# Minibinder variants against an ABC transporter related protein

Target, an ABC transporter related protein from Pseudomonadota (possibly a single domain of it): MFTLSLHGEEGTQALLQSGYSYCLVVRSESQRAALLKNLGDQPGVVIVPHNGGLISNLRVWENIILPVQYHGIELAGKLEDSVVQLLIRCGVEDETVVSELLLKLPDQLSLYEKRLVGFVRAMLMSPELIIYDSMNEGLSRKELARAVKLDKVFRLYFPFRTSALVSFEEYSDKDDPKQLVIHL

Starting design, a minibinder of 70 residues: SLKARLLEILEVILEAAVEEGNLDPEEILEKAVDAADERMGGLSPAQLVEVRGIFADQIDQKSFEYLLKR

Predicted structure:
């Protein structure tokens, strides 16, 4: 369970319930920044930055595994196999395309690809709450359809954990009872 | 420890779910909670909330580990 402060009411808080995918609708850049700081300061929270947050002189592979190496995170399988499988589940066509992607530098990536890499990096940290910072913004229709499916991958791996899209625009799949919208 | 006892219960239920081919995590969670309630002689509403939370964390961890191995 994670808490956030509601707009316009000092001392009022809302809980983000486990097992739900939220859309947190913000009205200003300052509100977005404050929200990300508030949630990001809580333990177990991982933010996927809107630009992917990739280190420009590291290859995609090096960016993905950096938190695992830095924090000494123990994974149940071989790290390379885990990364390949996760990328395929995220919609990368096959292992050959994955191998080509992993060798690229960030400046060779589309905006969607940067966000995909940031998402995979976040998943390896086993987040209790994953936050997508404006992940839907600035994408083509085809890329947006792929980006929306990333949250389904998170829910596959962590059926009882929480995700949140922070966005200036409302998004929800009205047919999905696990998707909730909060206007801040 | 309580978490160790609950993990034993969950492992039995997960083994059955794999054999049946039914890996619905919400169904597994409810079966695990029911088994703990019975094995421990009836749990209070507050204890059921706590046990449910522990099982949910264990299922998330095992789901992550299982999917990473493939």
């Amino acid at each position: 369970m994670f808490t956030l402060s509601l707009h316009g009411e000092e001392g009022t808080q809302a809980l983000l319930q486990s097992g739900y995918s939220y859309c947190l609708v913000v009205r200003s850049e300052s509100q977005r920044a404050a929200l990300l700081k508030n949630l990001g300061d809580q333990p177990g929270v991982v933010i996927v930055p809107h630009n992917g947050g990739l280190i420009s002189n590291l290859r995609v592979w090096e960016n993905i595994i950096l938190p695992v190496q830095y924090h000494g995170i123990e994974l149940a399988g071989k790290l390379e196999d885990s990364v390949v499988q996760l990328l395929i589940r995220c919609g990368v066509e096959d292992e050959t395309v994955v191998s080509e992607l992993l060798l690229k530098l960030p400046d060779q990536l589309s905006l969607y690809e940067k966000r995909l890499v940031g998402f995979v990096r976040a998943m390896l940290m086993s987040p209790e709450l994953i936050i997508y910072d404006s992940m839907n913004e600035g994408l083509s229709r085809k890329e947006l359809a792929r980006a929306v499916k990333l949250d389904k991958v998170f829910r596959l791996y962590f059926p009882f954990r929480t995700s949140a899209l922070v966005s200036f625009e409302e998004y929800s799949d009205k047919d999905d009872p696990k998707q909730l919208v909060i206007h801040l | 420890s309580l978490k160790a006892r609950l993990l034993e219960i969950l492992e039995v239920i997960l083994e059955a779910a794999v054999e049946e081919g039914n890996l619905d995590p919400e169904e597994i969670l409810e079966k695990a909670v029911d088994a703990a309630d019975e094995r421990m002689g009836g749990l209070s509403p507050a204890q059921l909330v706590e046990v449910r939370g522990i099982f949910a964390d264990q299922i998330d961890q095992k789901s992550f580990e299982y999917l990473l191995k493939r």

The site on the target combined helices and loops. It included a largely hydrophobic stretch of Leu156, Tyr157, Phe158, Pro159 and Phe160, along with Leu75, Ala76, Met123 and Leu124. Its polar and charged residues included Ser82, Gln85, Arg89, Ser126, Glu128, Arg161 and Lys178. The starting binder met this surface with its third helix, from Ala56 to Lys69, and with Pro25, Glu26 and Leu29 of its second helix.

Every structure and every effect on binding described here was predicted by computation, and none was measured. Each trial was made on, and compared with, the best design up to that point, called the baseline.

Trial 1. The replacement K69S, at the end of the binder's third helix, was predicted to be helpful. Lys69 had rested against the target's Ala76, whereas the serine only grazed the neighboring Gly77. This small loop contact was evidently dispensable. A long, flexible, charged side chain may have been a burden where it had no acidic partner, although the contacts alone did not explain the gain. Ser69 entered the baseline.

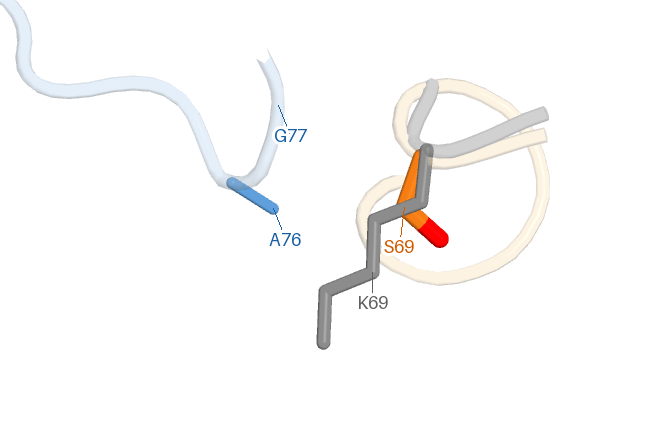
Close-up of K69S, with the old side chain in gray, the new one in orange, and the target's Ala76 and Gly77 in blue. In every panel, a dashed line is a polar contact in that particular model; some don't hold up in repeat predictions, and the text doesn't count them.

Trial 2. With F64Q, in the third helix, computed binding went down. Phe64 had nestled among the target's Leu75, Leu124, Ser126, Tyr157 and Phe158, and the glutamine reached only Tyr157. Nearby contacts shifted too: the binder's Leu67 lost its hold on the target's Arg89, Leu156 and Tyr157, while its neighbor Leu68 took over the contacts with Arg89 and Leu156. A slim polar amide probably could not fill this mostly nonpolar hollow as the aromatic ring had. The baseline kept Phe64.

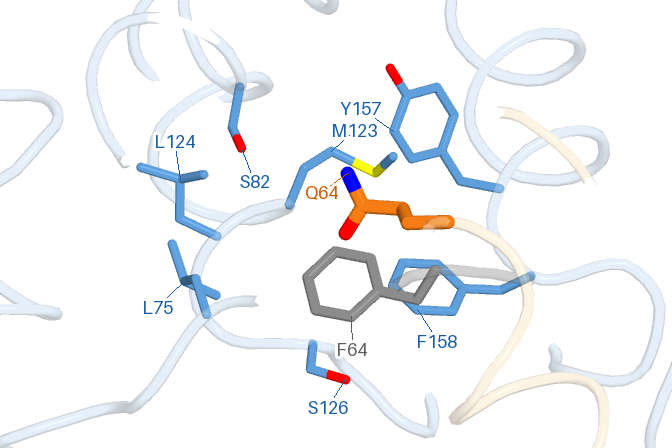
Close-up of F64Q among the target's Leu75, Ser82, Met123, Leu124, Ser126, Tyr157 and Phe158.

Trial 3. L29Q in the second helix and D57E in the third were made together, and the pair was predicted to destabilize the complex greatly. Gln29 still lay against the target's Phe160, as the leucine had, but it brought a polar group to that ring. Asp57 had sat near the like charge of the target's Glu128 and, in this baseline, formed a salt bridge with the target's Arg161; Glu57 made no lasting contact. Farther along, the binder's Phe64 and Leu68 lost touch with the target's Leu124 and Leu75, respectively, and the backbone of binder Leu67 lost its hydrogen bond to target Arg89. Poorer hydrophobic contact or the missing salt bridge could have been responsible, and this trial could not separate them. Neither replacement was kept.

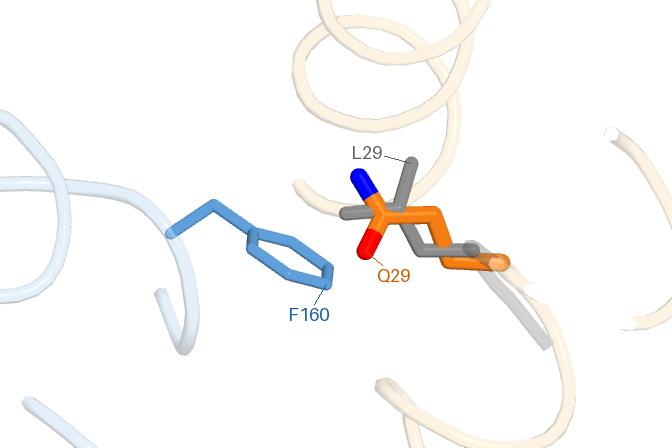
Close-up of L29Q beside the target's Phe160.

Trial 4. Computed binding went up with R70N, at the binder's last residue, just past the third helix. Arg70 had only brushed the target's Gln85 and Arg89, whereas Asn70 formed a hydrogen bond to Arg89 through its backbone. Removing a positive side chain from beside a target arginine plausibly eased repulsion and let the end of the chain settle there. The gain came even though the binder's Leu68 lost contact with the target's Tyr157. Asn70 joined Ser69 in the baseline.

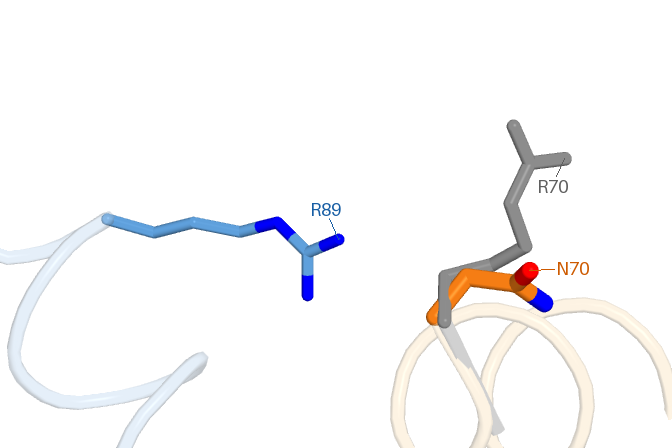
Close-up of R70N with the target's Arg89.

Trial 5. A56N, in the third helix, was predicted to be very harmful. Both the alanine and the asparagine touched the target's Phe160, and the binder's Leu68 even regained its contact with the target's Tyr157, so no lost contact accounted for the result. One likely reading was that the space beside Phe160 suited a methyl group, and that a larger amide either crowded the ring or gave up water without finding a hydrogen bond partner. Ala56 stayed.

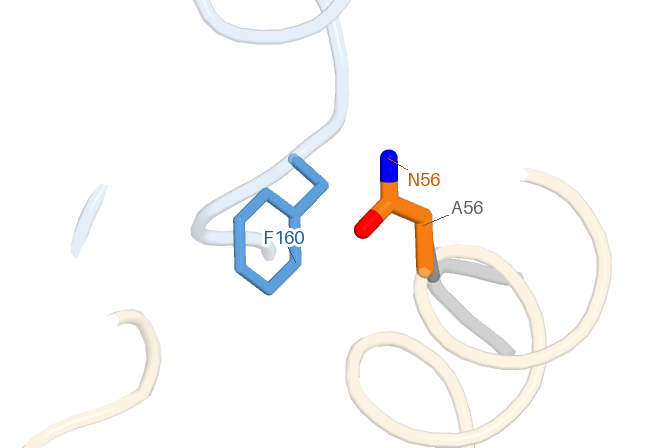
Close-up of A56N next to the target's Phe160.

Trial 6. The combination of L14F in the first helix and L67Y in the third was predicted to stabilize the complex. Position 14 had no persistent contact with the target as either leucine or phenylalanine. Tyr67 did what Leu67 had done, lying against the target's Arg89, Leu156 and Tyr157 and hydrogen bonding to Arg89 through its backbone. The binder's Ser63 also gained a contact with the target's Pro159. The broad tyrosine ring may have covered its patch better, or Phe14 may have firmed up the binder's own fold, but neither could be credited alone. Both were carried into the baseline.

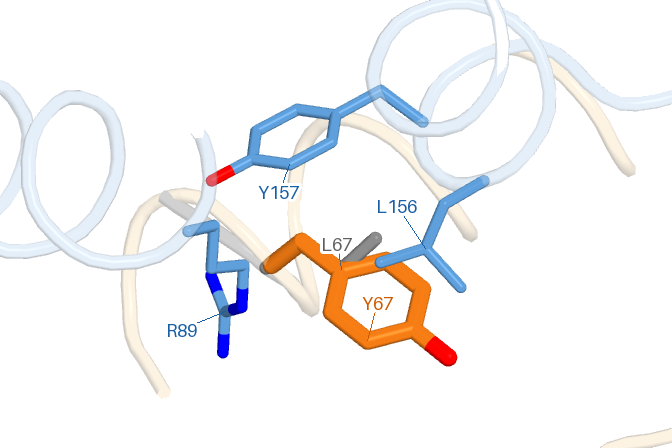
Close-up of L67Y with the target's Arg89, Leu156 and Tyr157.

Trial 7. D60Q, in the third helix, sent computed binding sharply down. Asp60 had fitted against the target's Phe158, Phe160 and Arg161, with a hydrogen bond to the backbone of Phe160 and a salt bridge to Arg161. The glutamine touched Pro159, Phe160 and Arg161 and bonded to the backbone of both Phe160 and Arg161, but the salt bridge and the Phe158 contact were gone. Elsewhere, binder Ser63 left target Pro159, and binder Leu68 returned to target Tyr157. The result suggested that neutral hydrogen bonding could not stand in for a short carboxylate paired with the arginine. Asp60 was retained.

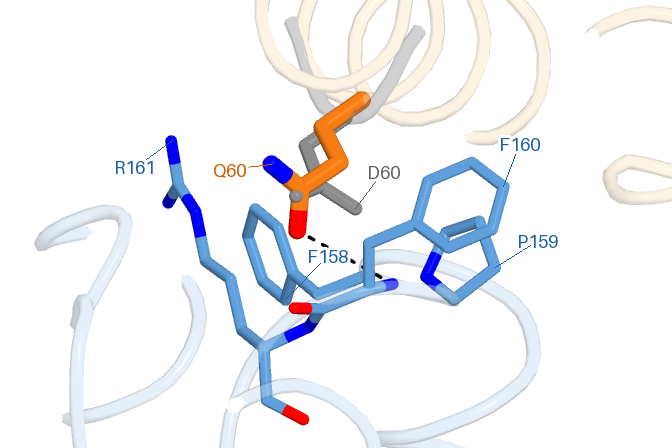
Close-up of D60Q with the target's Phe158, Pro159, Phe160 and Arg161.

Trial 8. The replacement Y67K was predicted to destabilize the complex severely. Where the tyrosine had covered the target's Arg89, Leu156 and Tyr157, the lysine leaned only on Tyr157. It formed a hydrogen bond to the backbone of Leu156, and its own backbone bond moved from Arg89 to the target's Gln85. The disturbance spread: the salt bridge to target Arg161 passed from the binder's Asp60 to Asp57, binder Glu26 lost its salt bridge to target Lys178, and binder Ser63 parted from target Pro159. A positive charge near Arg89, together with the loss of a broad nonpolar surface, probably shifted the helix. The baseline kept Tyr67.

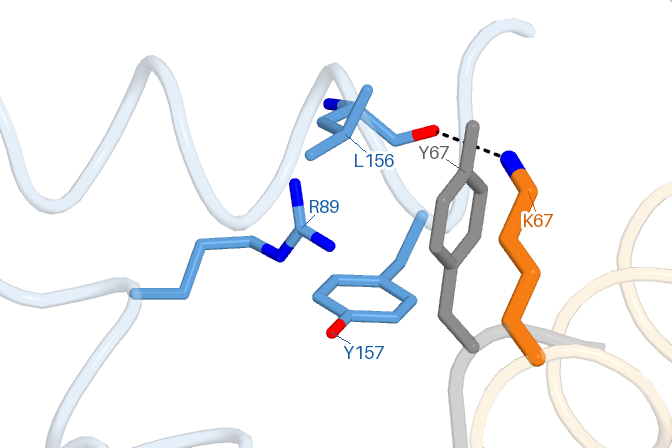
Close-up of Y67K beside the target's Arg89, Leu156 and Tyr157.

Trial 9. D57E, this time alone, was predicted to be harmless, leaving the design about level with the baseline. Asp57 had been close to the target's Glu128, a like charge, and the glutamate had no regular partner on the target. This pointed to L29Q as the likelier cause of the loss in trial 3. The inference was not airtight, because Asp57 had formed a salt bridge with the target's Arg161 in that earlier baseline and had none to lose in this one. The replacement was not adopted.

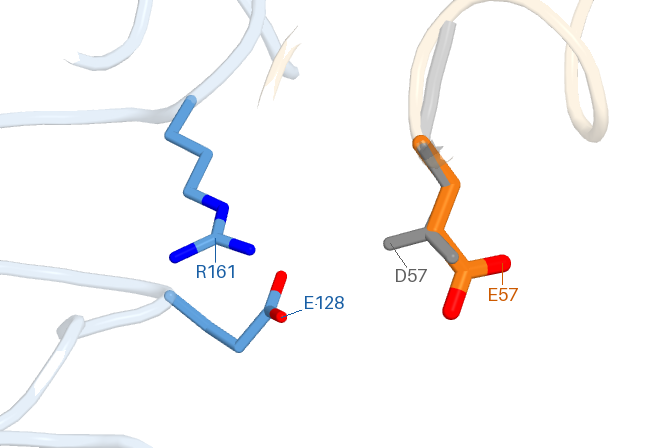
Close-up of D57E with the target's Glu128 and Arg161.

Trial 10. D60L was predicted to be highly harmful. The variant could not be placed reliably on the target, so its contacts could not be read. Leucine resembles aspartate in its branching, but its side chain could offer neither the salt bridge to the target's Arg161 nor the hydrogen bond to the backbone of Phe160. Taken with D60Q, this suggested that the position depended on its carboxylate, despite the aromatic target residues around it. Asp60 again stayed.

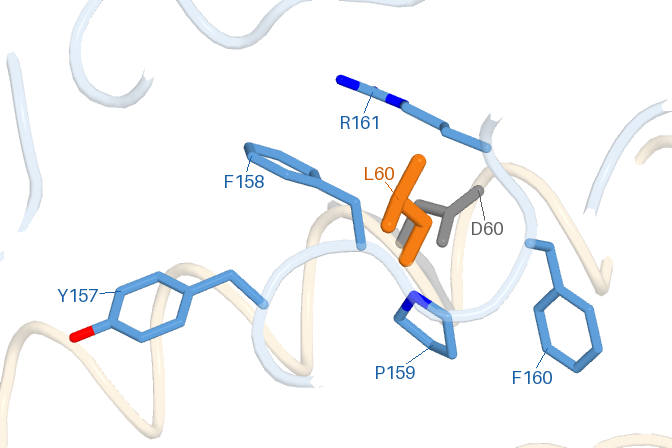
Close-up of D60L, with the variant laid onto the earlier design's pose, showing the target's Tyr157, Phe158, Pro159, Phe160 and Arg161.

Trial 11. Computed binding was essentially unchanged by S63M, in the third helix. Serine and methionine each touched the target's Pro159, and the longer side chain found no further partner. The position appeared to have room for extra bulk without rewarding the added hydrophobic surface. Ser63 remained in the baseline.

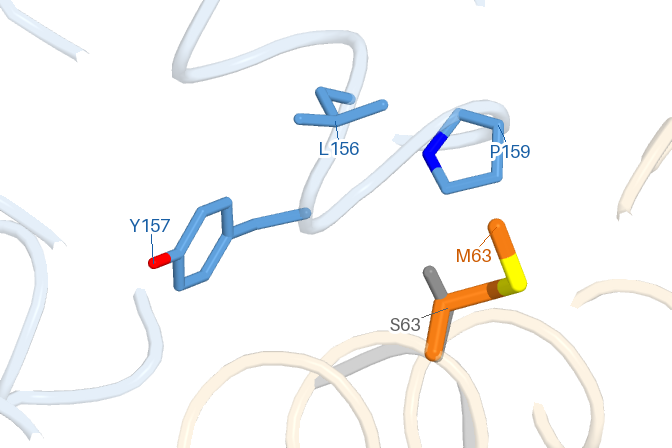
Close-up of S63M near the target's Leu156, Tyr157 and Pro159.

Trial 12. E26D, in the second helix, was predicted to be neutral. The aspartate preserved the salt bridge that the glutamate had made with the target's Lys178. A flexible lysine on a loop could presumably reach a carboxylate at either length. Since both residues were acidic, the trial did not test how much the charge itself mattered. Glu26 was kept.

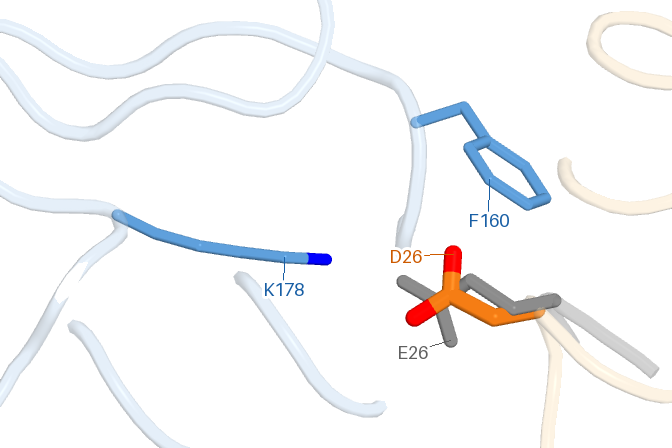
Close-up of E26D with the target's Phe160 and Lys178.

Trial 13. With Y67V, computed binding went down steeply. No dependable arrangement of the complex emerged, so the fate of the tyrosine's contacts with the target's Arg89, Leu156 and Tyr157 was unknown. Leucine had made those same contacts in earlier designs, which suggested that the side chain needed reach as well as nonpolar character. Valine is shorter, and its branching next to the backbone also suits a helix less well. Tyr67 stayed in place.

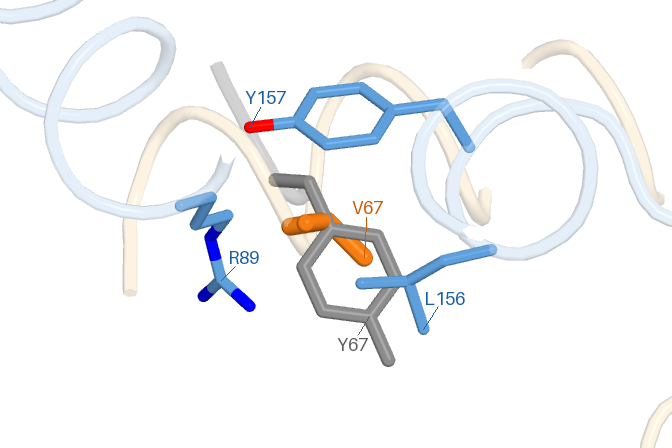
Close-up of Y67V with the target's Arg89, Leu156 and Tyr157.

Trial 14. N70H, at the binder's terminus, was predicted neither to stabilize nor to destabilize the complex appreciably. Histidine kept the backbone hydrogen bond that asparagine had made to the target's Arg89. Such a bond needs no particular side chain, and histidine is mostly uncharged at neutral pH, so the result fitted the idea that trial 4 had gained by removing a positive charge. The baseline retained Asn70.

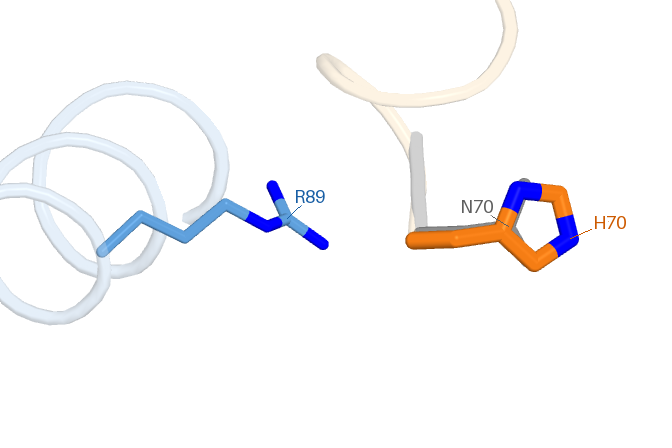
Close-up of N70H beside the target's Arg89.

Trial 15. S69V, at the end of the third helix, was predicted to be harmless but brought no clear gain. Ser69 had skimmed the target's Ala76 and Gly77, and the valine sat more firmly against Ala76. Lysine had also touched Ala76 and had fared worse than serine, so that contact seemed to count for little. What serine and valine shared was modest size and a lack of charge. Ser69 was kept.

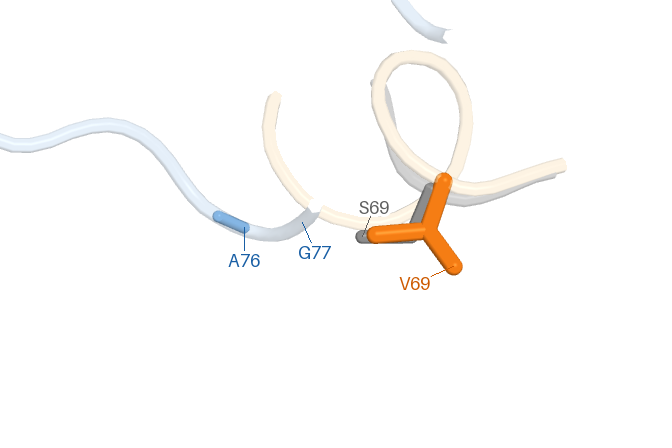
Close-up of S69V with the target's Ala76 and Gly77.

The best design overall was the baseline set in trial 6, which carried L14F, L67Y, K69S and R70N. Its computed binding was far better than that of the starting design, and its interface was predicted with confidence.

Final design: SLKARLLEILEVIFEAAVEEGNLDPEEILEKAVDAADERMGGLSPAQLVEVRGIFADQIDQKSFEYYLSN

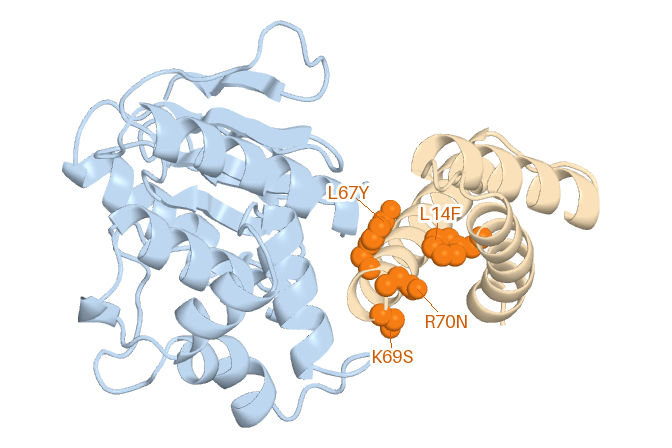
The whole final complex, with the target in pale blue, the binder in pale orange, and the side chains that differ from the start as orange spheres.

For this target, the predictions favored a binder anchored by positions 60, 64 and 67 along one face of its third helix. Position 60 called for aspartate, paired with the target's Arg161 and the backbone of Phe160. Position 64 did better with phenylalanine in the hollow lined by the target's Leu75, Leu124, Tyr157 and Phe158. Position 67 suited a large, uncharged side chain across the target's Arg89, Leu156 and Tyr157: leucine served, and the best design had tyrosine, introduced together with Phe14. Around the target's Phe160, the predictions favored nonpolar binder residues, with a small alanine at 56 and probably leucine at 29.

Predicted binding tolerated either acid at binder positions 26 and 57, serine or methionine at 63, serine or valine at 69, and asparagine or histidine at 70. The predictions argued against removing the charge at 60, shortening 67 to valine, and placing polar amides at 56, 64 and probably 29. They also disfavored long, positively charged side chains at 67, 69 and 70, the end of the binder that lay near the target's Arg89.